The target was acyl carrier protein from Pentapetalae.

Target sequence: MGSYEAAMYSKTGGSQNYNQRRLIGVAFTQVFRRHFSEEVSGSFLDKSEVTDRVINCVKNFQKVDPSKVTPNAHFQNDLGLDSLDTVEVVMALEEEFGFEIPDNEADKINSINLAVDFIASHPQAK

Starting nanobody, numbered sequentially along its chain: QVQLVETGGGLVQAGGSLRLSCAASGNIHRFNRMGWYRQAPGKQRELVAAILGEGTTGYADSVQGRFTISRDNAKNAVYLQMNSLTPEDTAVYFCNARTFRGGSRSDIEDYWGQGTQVTVSS

Structure prediction before any mutation:
Amino acid sequence: MGSYEAAMYSKTGGSQNYNQRRLIGVAFTQVFRRHFSEEVSGSFLDKSEVTDRVINCVKNFQKVDPSKVTPNAHFQNDLGLDSLDTVEVVMALEEEFGFEIPDNEADKINSINLAVDFIASHPQAK
Amino acid sequence: QVQLVETGGGLVQAGGSLRLSCAASGNIHRFNRMGWYRQAPGKQRELVAAILGEGTTGYADSVQGRFTISRDNAKNAVYLQMNSLTPEDTAVYFCNARTFRGGSRSDIEDYWGQGTQVTVSS
Repeated sequence: MGSYEAAMYSKTGGSQNYNQRRLIGVAFTQVFRRHFSEEVSGSFLDKSEVTDRVINCVKNFQKVDPSKVTPNAHFQNDLGLDSLDTVEVVMALEEEFGFEIPDNEADKINSINLAVDFIASHPQAK
Repeated sequence: QVQLVETGGGLVQAGGSLRLSCAASGNIHRFNRMGWYRQAPGKQRELVAAILGEGTTGYADSVQGRFTISRDNAKNAVYLQMNSLTPEDTAVYFCNARTFRGGSRSDIEDYWGQGTQVTVSS
């Protein structure tokens, strides 16, 4: 467990450069807000719509207390979801939004807001 | 055209081990998600273990530490190593695999095997 997290942080943790990238994040955000030259027939989904749909997907899990499914709820800490539940959530979101969530992104989605941020930034989400 | 075939089920005494295998036939590029479900008589089918490509695995609490899922992407195969089996593990085990063909909801396809019986006697 600790080795896995350390390796993950080491992989993403050219972290001295993370602060540099954060400082230029405005430019990065502007690139993503521009229309991609790809043939995106649908625009990005509205973030409010994505939030509602993600919340509804998660509320459908019998283990989950629906009153705890808030826009910032953490899957493990707030909703009591384990590693299998998290896999099931990712699969439900793929079905709901009609696109594949890459494995490296699926591993990082551990809360409602992170799921929403990823899906809303993905032009293939329907 | 794509068929999933499970093997490795059978009768085993409590404390024993079995290894389930599931391989795809047919022309499919790659499964994105693979997993094992089980269904005991009179109970609902439940997800036991899942694997997301080469990254994350997940296990039901009842099998955590005893079962290990793995996959061979070159063979489009998934495996379930089951150790320390108990009578409560008795069920029909089903292989599941999911693929995506593009950015459309209609392109998600789930494939199921026919199931293999696992019986654990005390």

All structures and changes in binding described here were predicted by computation, and none was measured in an experiment.

## Trial 1: G103V

Binder G103, a CDR3 residue that only grazed target K126, was replaced with valine. Predicted binding was essentially unchanged, and the starting design remained the incumbent. V103 formed a backbone hydrogen bond with K126, but that lysine ends the target sequence, where a contact is probably too exposed and mobile to add much.

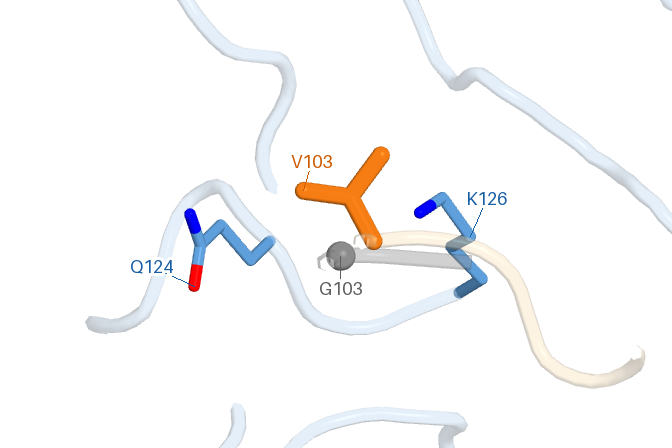
G103V near target Q124 and K126, with the old side chain in gray, the new one in orange and target residues in blue. Only one of the repeated predictions is pictured each time, with dashes for its possible hydrogen bonds; the description keeps to bonds found in a majority of the models.

## Trial 2: F100G

In CDR3, the ring of binder F100 lay against target E94, F99 and E100. With glycine in its place, the variant was a poorer predicted binder and was dropped. No reliable bound arrangement emerged. Removing the ring presumably cost a broad contact surface, and glycine may also have loosened the loop.

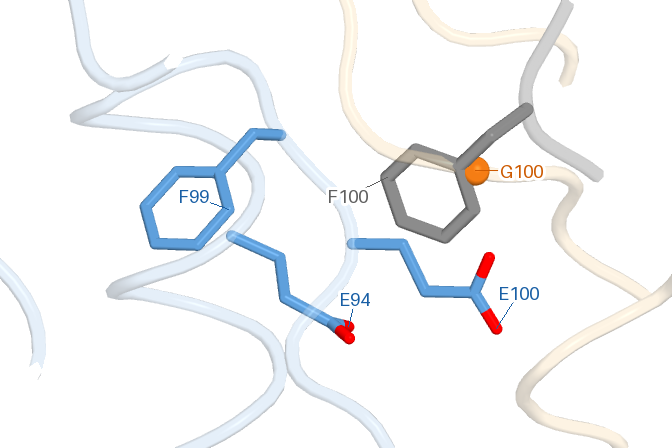
F100G beside target E94, F99 and E100.

## Trial 3: N32R

Arginine replaced binder N32 in CDR1, which had touched target E100 and hydrogen-bonded to it. The variant was predicted to bind more tightly and became the incumbent.

R32 formed salt bridges with target E94, E100 and D103 and a hydrogen bond to the backbone of I101. A long, positive side chain probably suited this acidic cluster better than a short, neutral amide. The binder also shifted: its R33 paired with target E88, its T56 hydrogen-bonded to target D103, and its Y59 gained a backbone hydrogen bond with target S83. Backbone hydrogen bonds linking binder G53 to target D103 and binder R98 to target M91 were lost.

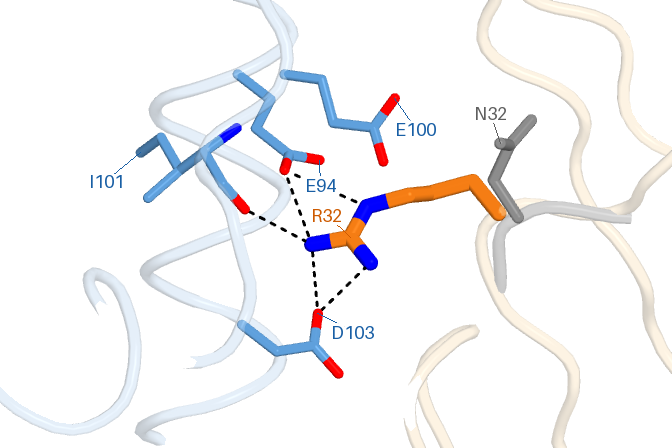
N32R among target E94, E100, I101 and D103.

## Trial 4: R30S and R33Q

Two CDR1 arginines were changed together. Binder R30, salt-bridged to target E100, became serine, while R33, paired with target E88 and resting on M91, became glutamine. The variant underperformed the incumbent in silico and was set aside.

In a shifted pose, S30 made no lasting contact, Q33 kept M91 but offered E88 only a hydrogen bond, and binder R98 lost its salt bridge to target E95. Removing positive charge opposite an acidic surface was the likely cost, though the share of each mutation was unknown.

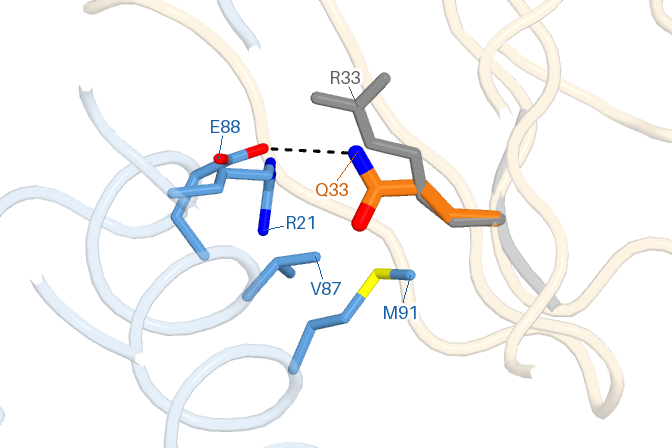
R33Q with target R21, V87, E88 and M91.

## Trial 5: E54S and R105Y

Binder E54 in CDR2 touched target D103 and shared a backbone hydrogen bond with it, despite their like charges. Binder R105 in CDR3 lay against target E95 and paired with E96. They became serine and tyrosine, respectively. The result was a far poorer predicted binder, and neither mutation was kept. Without a dependable model of the complex, the loss could not be traced to either one.

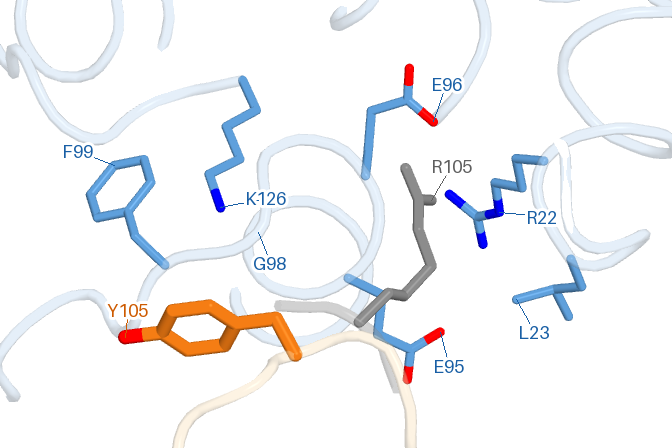
R105Y with nearby target residues, including E95, E96, G98 and F99.

## Trial 6: F100Y

Tyrosine added a hydroxyl to binder F100, whose ring still met target E94, F99 and E100. The variant performed about as well as the incumbent in silico, so phenylalanine stayed. Y100 hydrogen-bonded to E94 in place of the earlier packing, and binder T56 lost its bond to target D103. Together with the glycine result, this suggested that the position benefited from a ring but gained little from a hydroxyl.

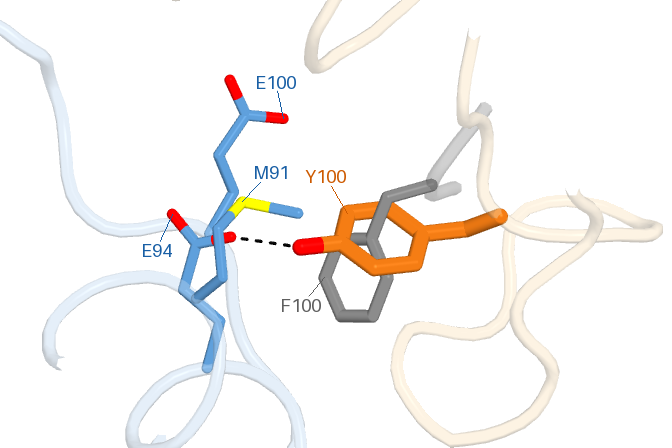
F100Y alongside target M91, E94 and E100.

## Trial 7: G58V

Binder G58 in CDR2, in glancing contact with target S83, L84 and V87, became valine. This variant was predicted to bind more weakly and was discarded. It could not be placed on the target with confidence. A glycine with little contact need not mark an empty pocket: there may have been no room for a side chain beside the target helix, or the binder may have needed glycine's backbone freedom.

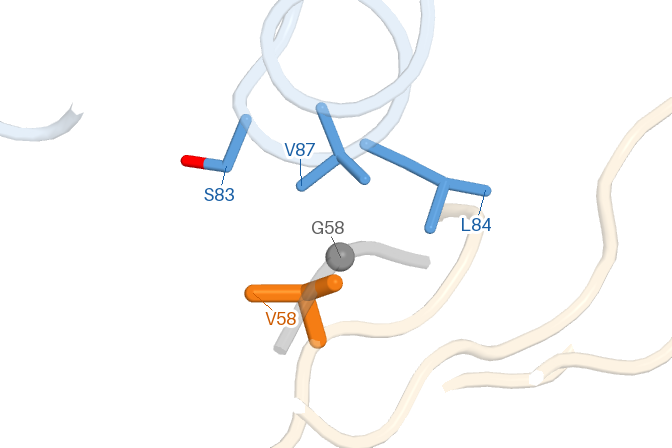
G58V facing target S83, L84 and V87.

## Trial 8: E54N and G58Q

Asparagine replaced binder E54 next to target D103, and glutamine replaced binder G58 next to target S83, L84 and V87. The pair underperformed badly in silico, leaving the incumbent in place. No convincing pose was found. Crowding at position 58 would agree with the valine result, although E54N could also have contributed.

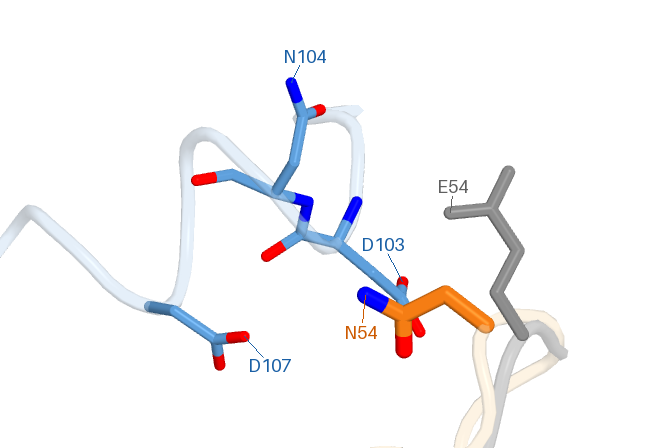
E54N near target D103, N104 and D107.

## Trial 9: R98Y

Binder R98 in CDR3 leaned on target M91 and formed a salt bridge with E95. Its mutation to tyrosine gave a poorer predicted binder, so arginine was retained. The pose moved, and Y98 preserved the M91 contact but not the salt bridge. Arginine apparently served two purposes, providing a surface for the methionine and a charge for the neighboring acids, whereas tyrosine served only the first.

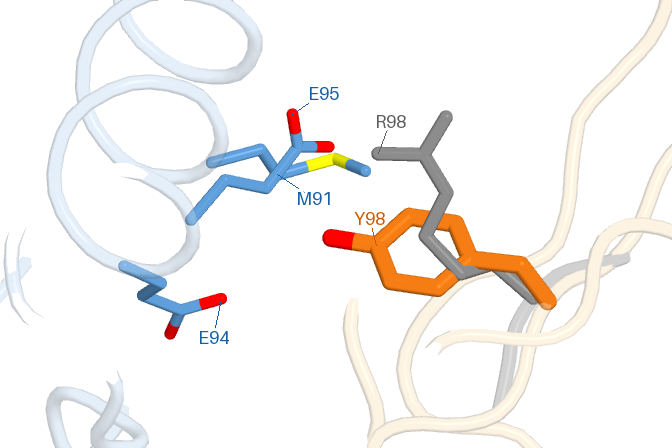
R98Y beside target M91, E94 and E95.

## Trial 10: T56I

In CDR2, binder T56 touched target D103 and hydrogen-bonded to both D103 and D107. With isoleucine there, the design outperformed the incumbent in silico and replaced it.

I56 nestled against target A106 and D107. Nearby, binder L52 moved from target V87 to V90, while packing was lost between binder L47 and target E88 and between binder E54 and target D103. Covering more nonpolar surface plausibly outweighed the lost hydrogen bonds, which often contribute little when water can substitute for them.

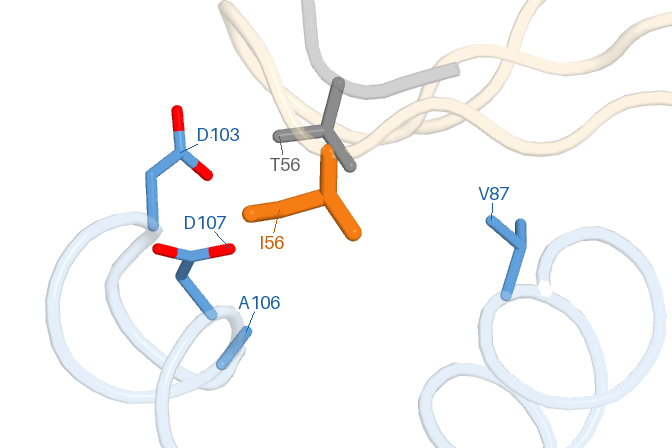
T56I with target V87, D103, A106 and D107.

## Trial 11: D107N

The binder's own D107, a CDR3 residue with no persistent target contact, became asparagine. Predicted binding stayed about level, and the mutation was not adopted. N107 likewise remained clear of the target, although binder R32 gained contact with target M91. Removing a negative charge seemed to matter little this far from the acidic surface.

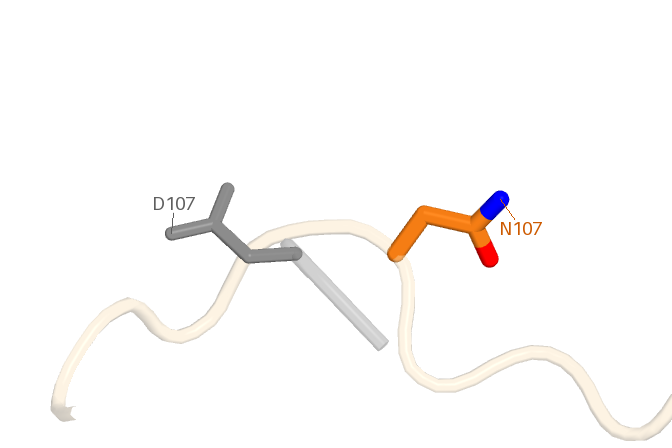
Binder mutation D107N, with no target residue close enough to be drawn.

## Trial 12: L52G and E54R

Binder L52, seated on target V90 and M91, became glycine, and binder E54, with its backbone hydrogen bond to target D103, became arginine. The variant was predicted to bind much more weakly and was rejected. No trustworthy pose remained. Losing leucine's hydrophobic contact was a plausible cause, but every variant altering E54 had fared badly, always alongside another mutation. Added positive charge was evidently no guarantee of improvement.

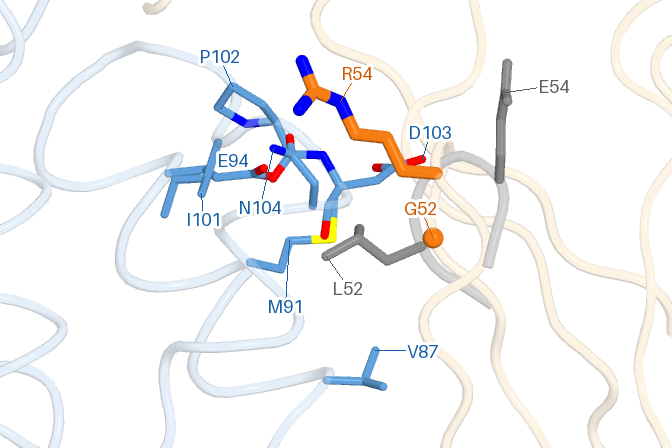
L52G and E54R with target residues including V87, M91, E94 and D103.

## Trial 13: I56V and G58Y

Valine shortened binder I56, which contacted target A106 and D107, while tyrosine replaced binder G58 at the edge of target S83, L84 and V87. A much poorer predicted binder resulted, and the incumbent stood. As with the other substitutions of G58, no well-defined complex emerged. That pattern pointed to the tyrosine, although the effect of trimming I56 was not isolated.

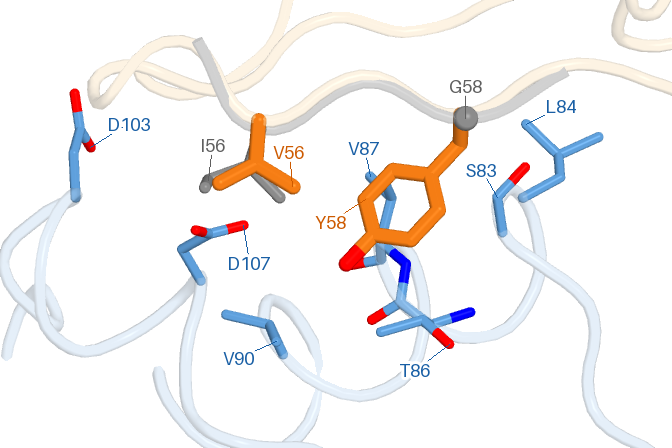
I56V and G58Y opposite target residues including S83, L84, V87 and D107.

## Trial 14: G55T and R105Y

Binder G55 in CDR2 became threonine, and binder R105 became tyrosine. In the incumbent, they merely brushed target D103 and E95, respectively. The variant was a better predicted binder, and both mutations were carried forward.

T55 engaged target D103 through backbone and side-chain hydrogen bonds, and Y105 lay across the target loop at G98, F99 and E100. As the pose shifted, binder F100 left that loop and, along with binder R32, gained contact with target M91. Either the new bonds or the wider aromatic coverage could explain the gain. R105Y had also appeared in trial 5, so that loss probably reflected its partner E54S or the earlier background.

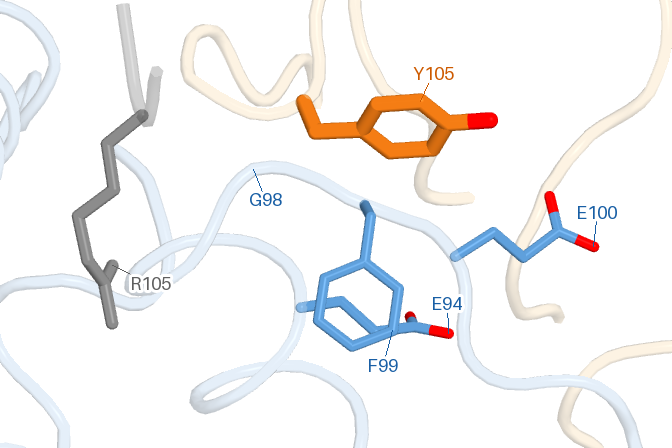
R105Y beside target E94, G98, F99 and E100.

## Trial 15: R32H and D110T

Histidine replaced binder R32, which touched target M91, formed salt bridges with E94 and E100, and hydrogen-bonded to the I101 backbone. Threonine replaced binder D110, a CDR3 residue without stable target contacts. In silico, the variant underperformed by a wide margin and was not kept.

H32 hydrogen-bonded to target E94 and E100, but the salt bridges and backbone bond were gone. The interface rearranged, with binder R33 turning from target E88 to E94 and binder F100 leaving target M91 and E95. The shorter, mostly neutral histidine was the likelier cause, though D110T might have altered the shape of CDR3.

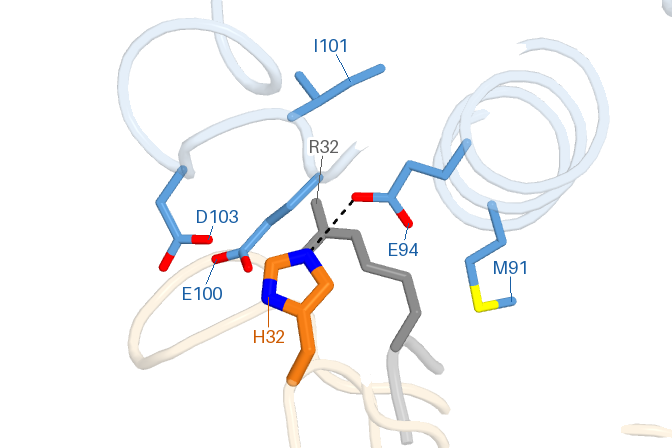
R32H among target M91, E94, E100, I101 and D103.

## Trial 16: R33Y and I56H

Binder R33, still paired with target E88 and touching M91, became tyrosine. Binder I56, now against target D103 and D107, became histidine. Predicted to bind more tightly, this variant took over as the incumbent.

In the adjusted pose, Y33 covered target V87, E88 and M91 and hydrogen-bonded to E88. H56 met target V87 and A106 and hydrogen-bonded to target D107. Each ring combined packing with a polar bond, which probably suited a surface where nonpolar and acidic residues adjoin. Such packing might explain why losing R33's charge was tolerated here, but neither mutation could be credited alone.

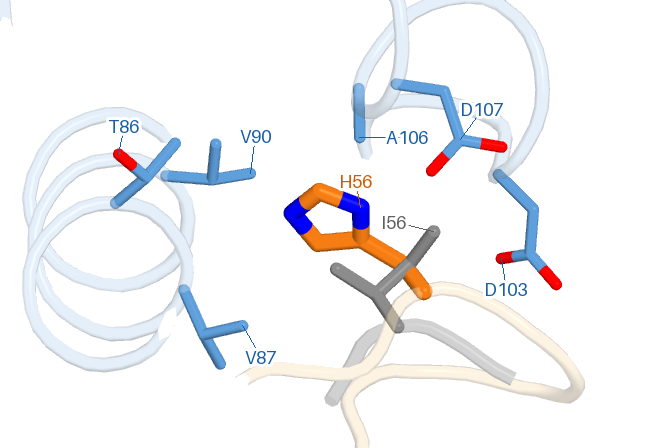
I56H with target residues including V87, A106 and D107.

## Trial 17: G53H and Y105R

Binder G53 in CDR2, which scarcely reached target D103, became histidine, and binder Y105, spread over target G98, F99 and E100, reverted to arginine. The variant was predicted to bind more weakly, so the incumbent was kept.

H53 contacted D103, but R105 found no steady partner. The pose changed, binder F100 returned from target M91 to the vacated loop, and binder I108 lost target E95. This supported a useful role for Y105, without excluding a penalty from G53H.

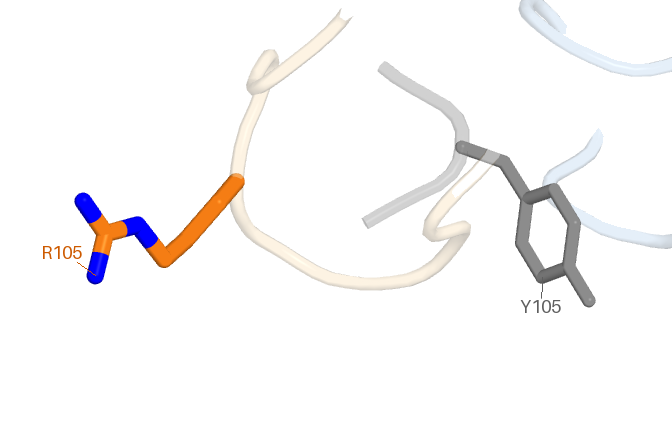
Y105R, with no target residue near enough to be shown.

## Trial 18: L52M

Methionine replaced binder L52, which rested against target V90 and M91. The variant underperformed in silico, and leucine stayed. M52 reached the same residues in a shifted pose, and binder A50 gained contact with target V87, so the contacts did not explain the loss. Branched leucine may simply have fitted better than the more flexible methionine.

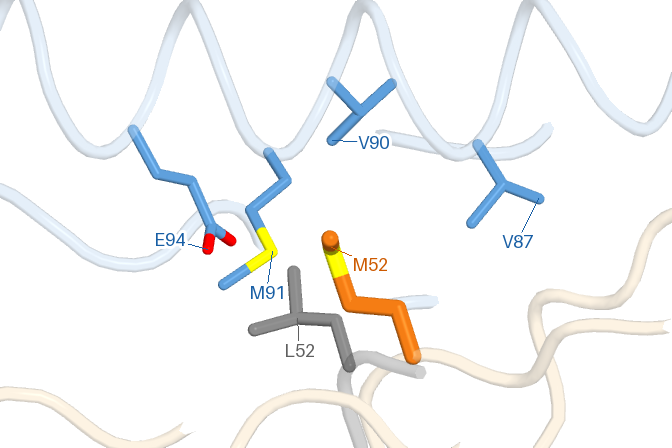
L52M beside target V87, V90, M91 and E94.

## The resulting design and the target's preferences

The best design was the one from trial 16, a far better predicted binder than the start, with a confidently modelled interface. Relative to the starting sequence, it carried N32R, R33Y, G55T, T56H and R105Y.

Final sequence: QVQLVETGGGLVQAGGSLRLSCAASGNIHRFRYMGWYRQAPGKQRELVAAILGETHTGYADSVQGRFTISRDNAKNAVYLQMNSLTPEDTAVYFCNARTFRGGSYSDIEDYWGQGTQVTVSS

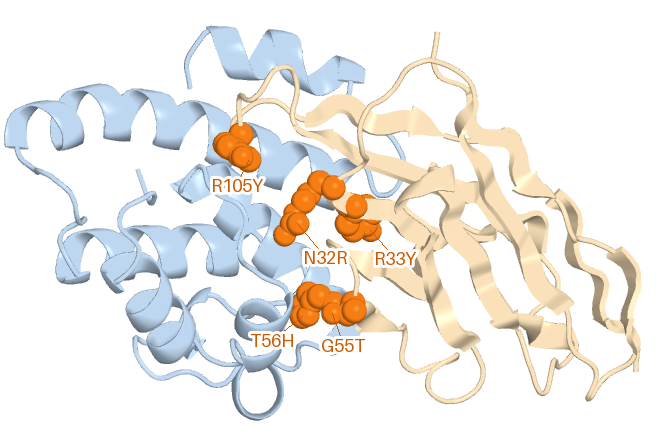
The final complex, with the target in pale blue, the binder in pale orange and side chains that differ from the start as orange spheres.

The predictions favored a binder that covered the target's nonpolar V87, V90 and M91 while satisfying the surrounding acids. Arginine at binder position 32, facing target E94 and E100, had the clearest support. Binder R30 and R98 added salt bridges, in the final model to target E100 and E88. For packing, the models preferred leucine at binder position 52 and an aromatic ring at 100, while position 56 did better with a side chain larger than threonine that reached target A106.

Paired mutations also favored binder Y33 and H56, rings able both to pack and to hydrogen-bond, along with binder T55 beside target D103 and binder Y105 over the target loop from G98 to E100.

The predictions argued against replacing binder G58, stripping the ring from F100, or giving up an engaged arginine without gaining packing in return. Changes to binder E54 also warranted caution, although none was tested alone. Reaching the target's terminal lysine or neutralizing a distant binder acid brought no clear predicted benefit.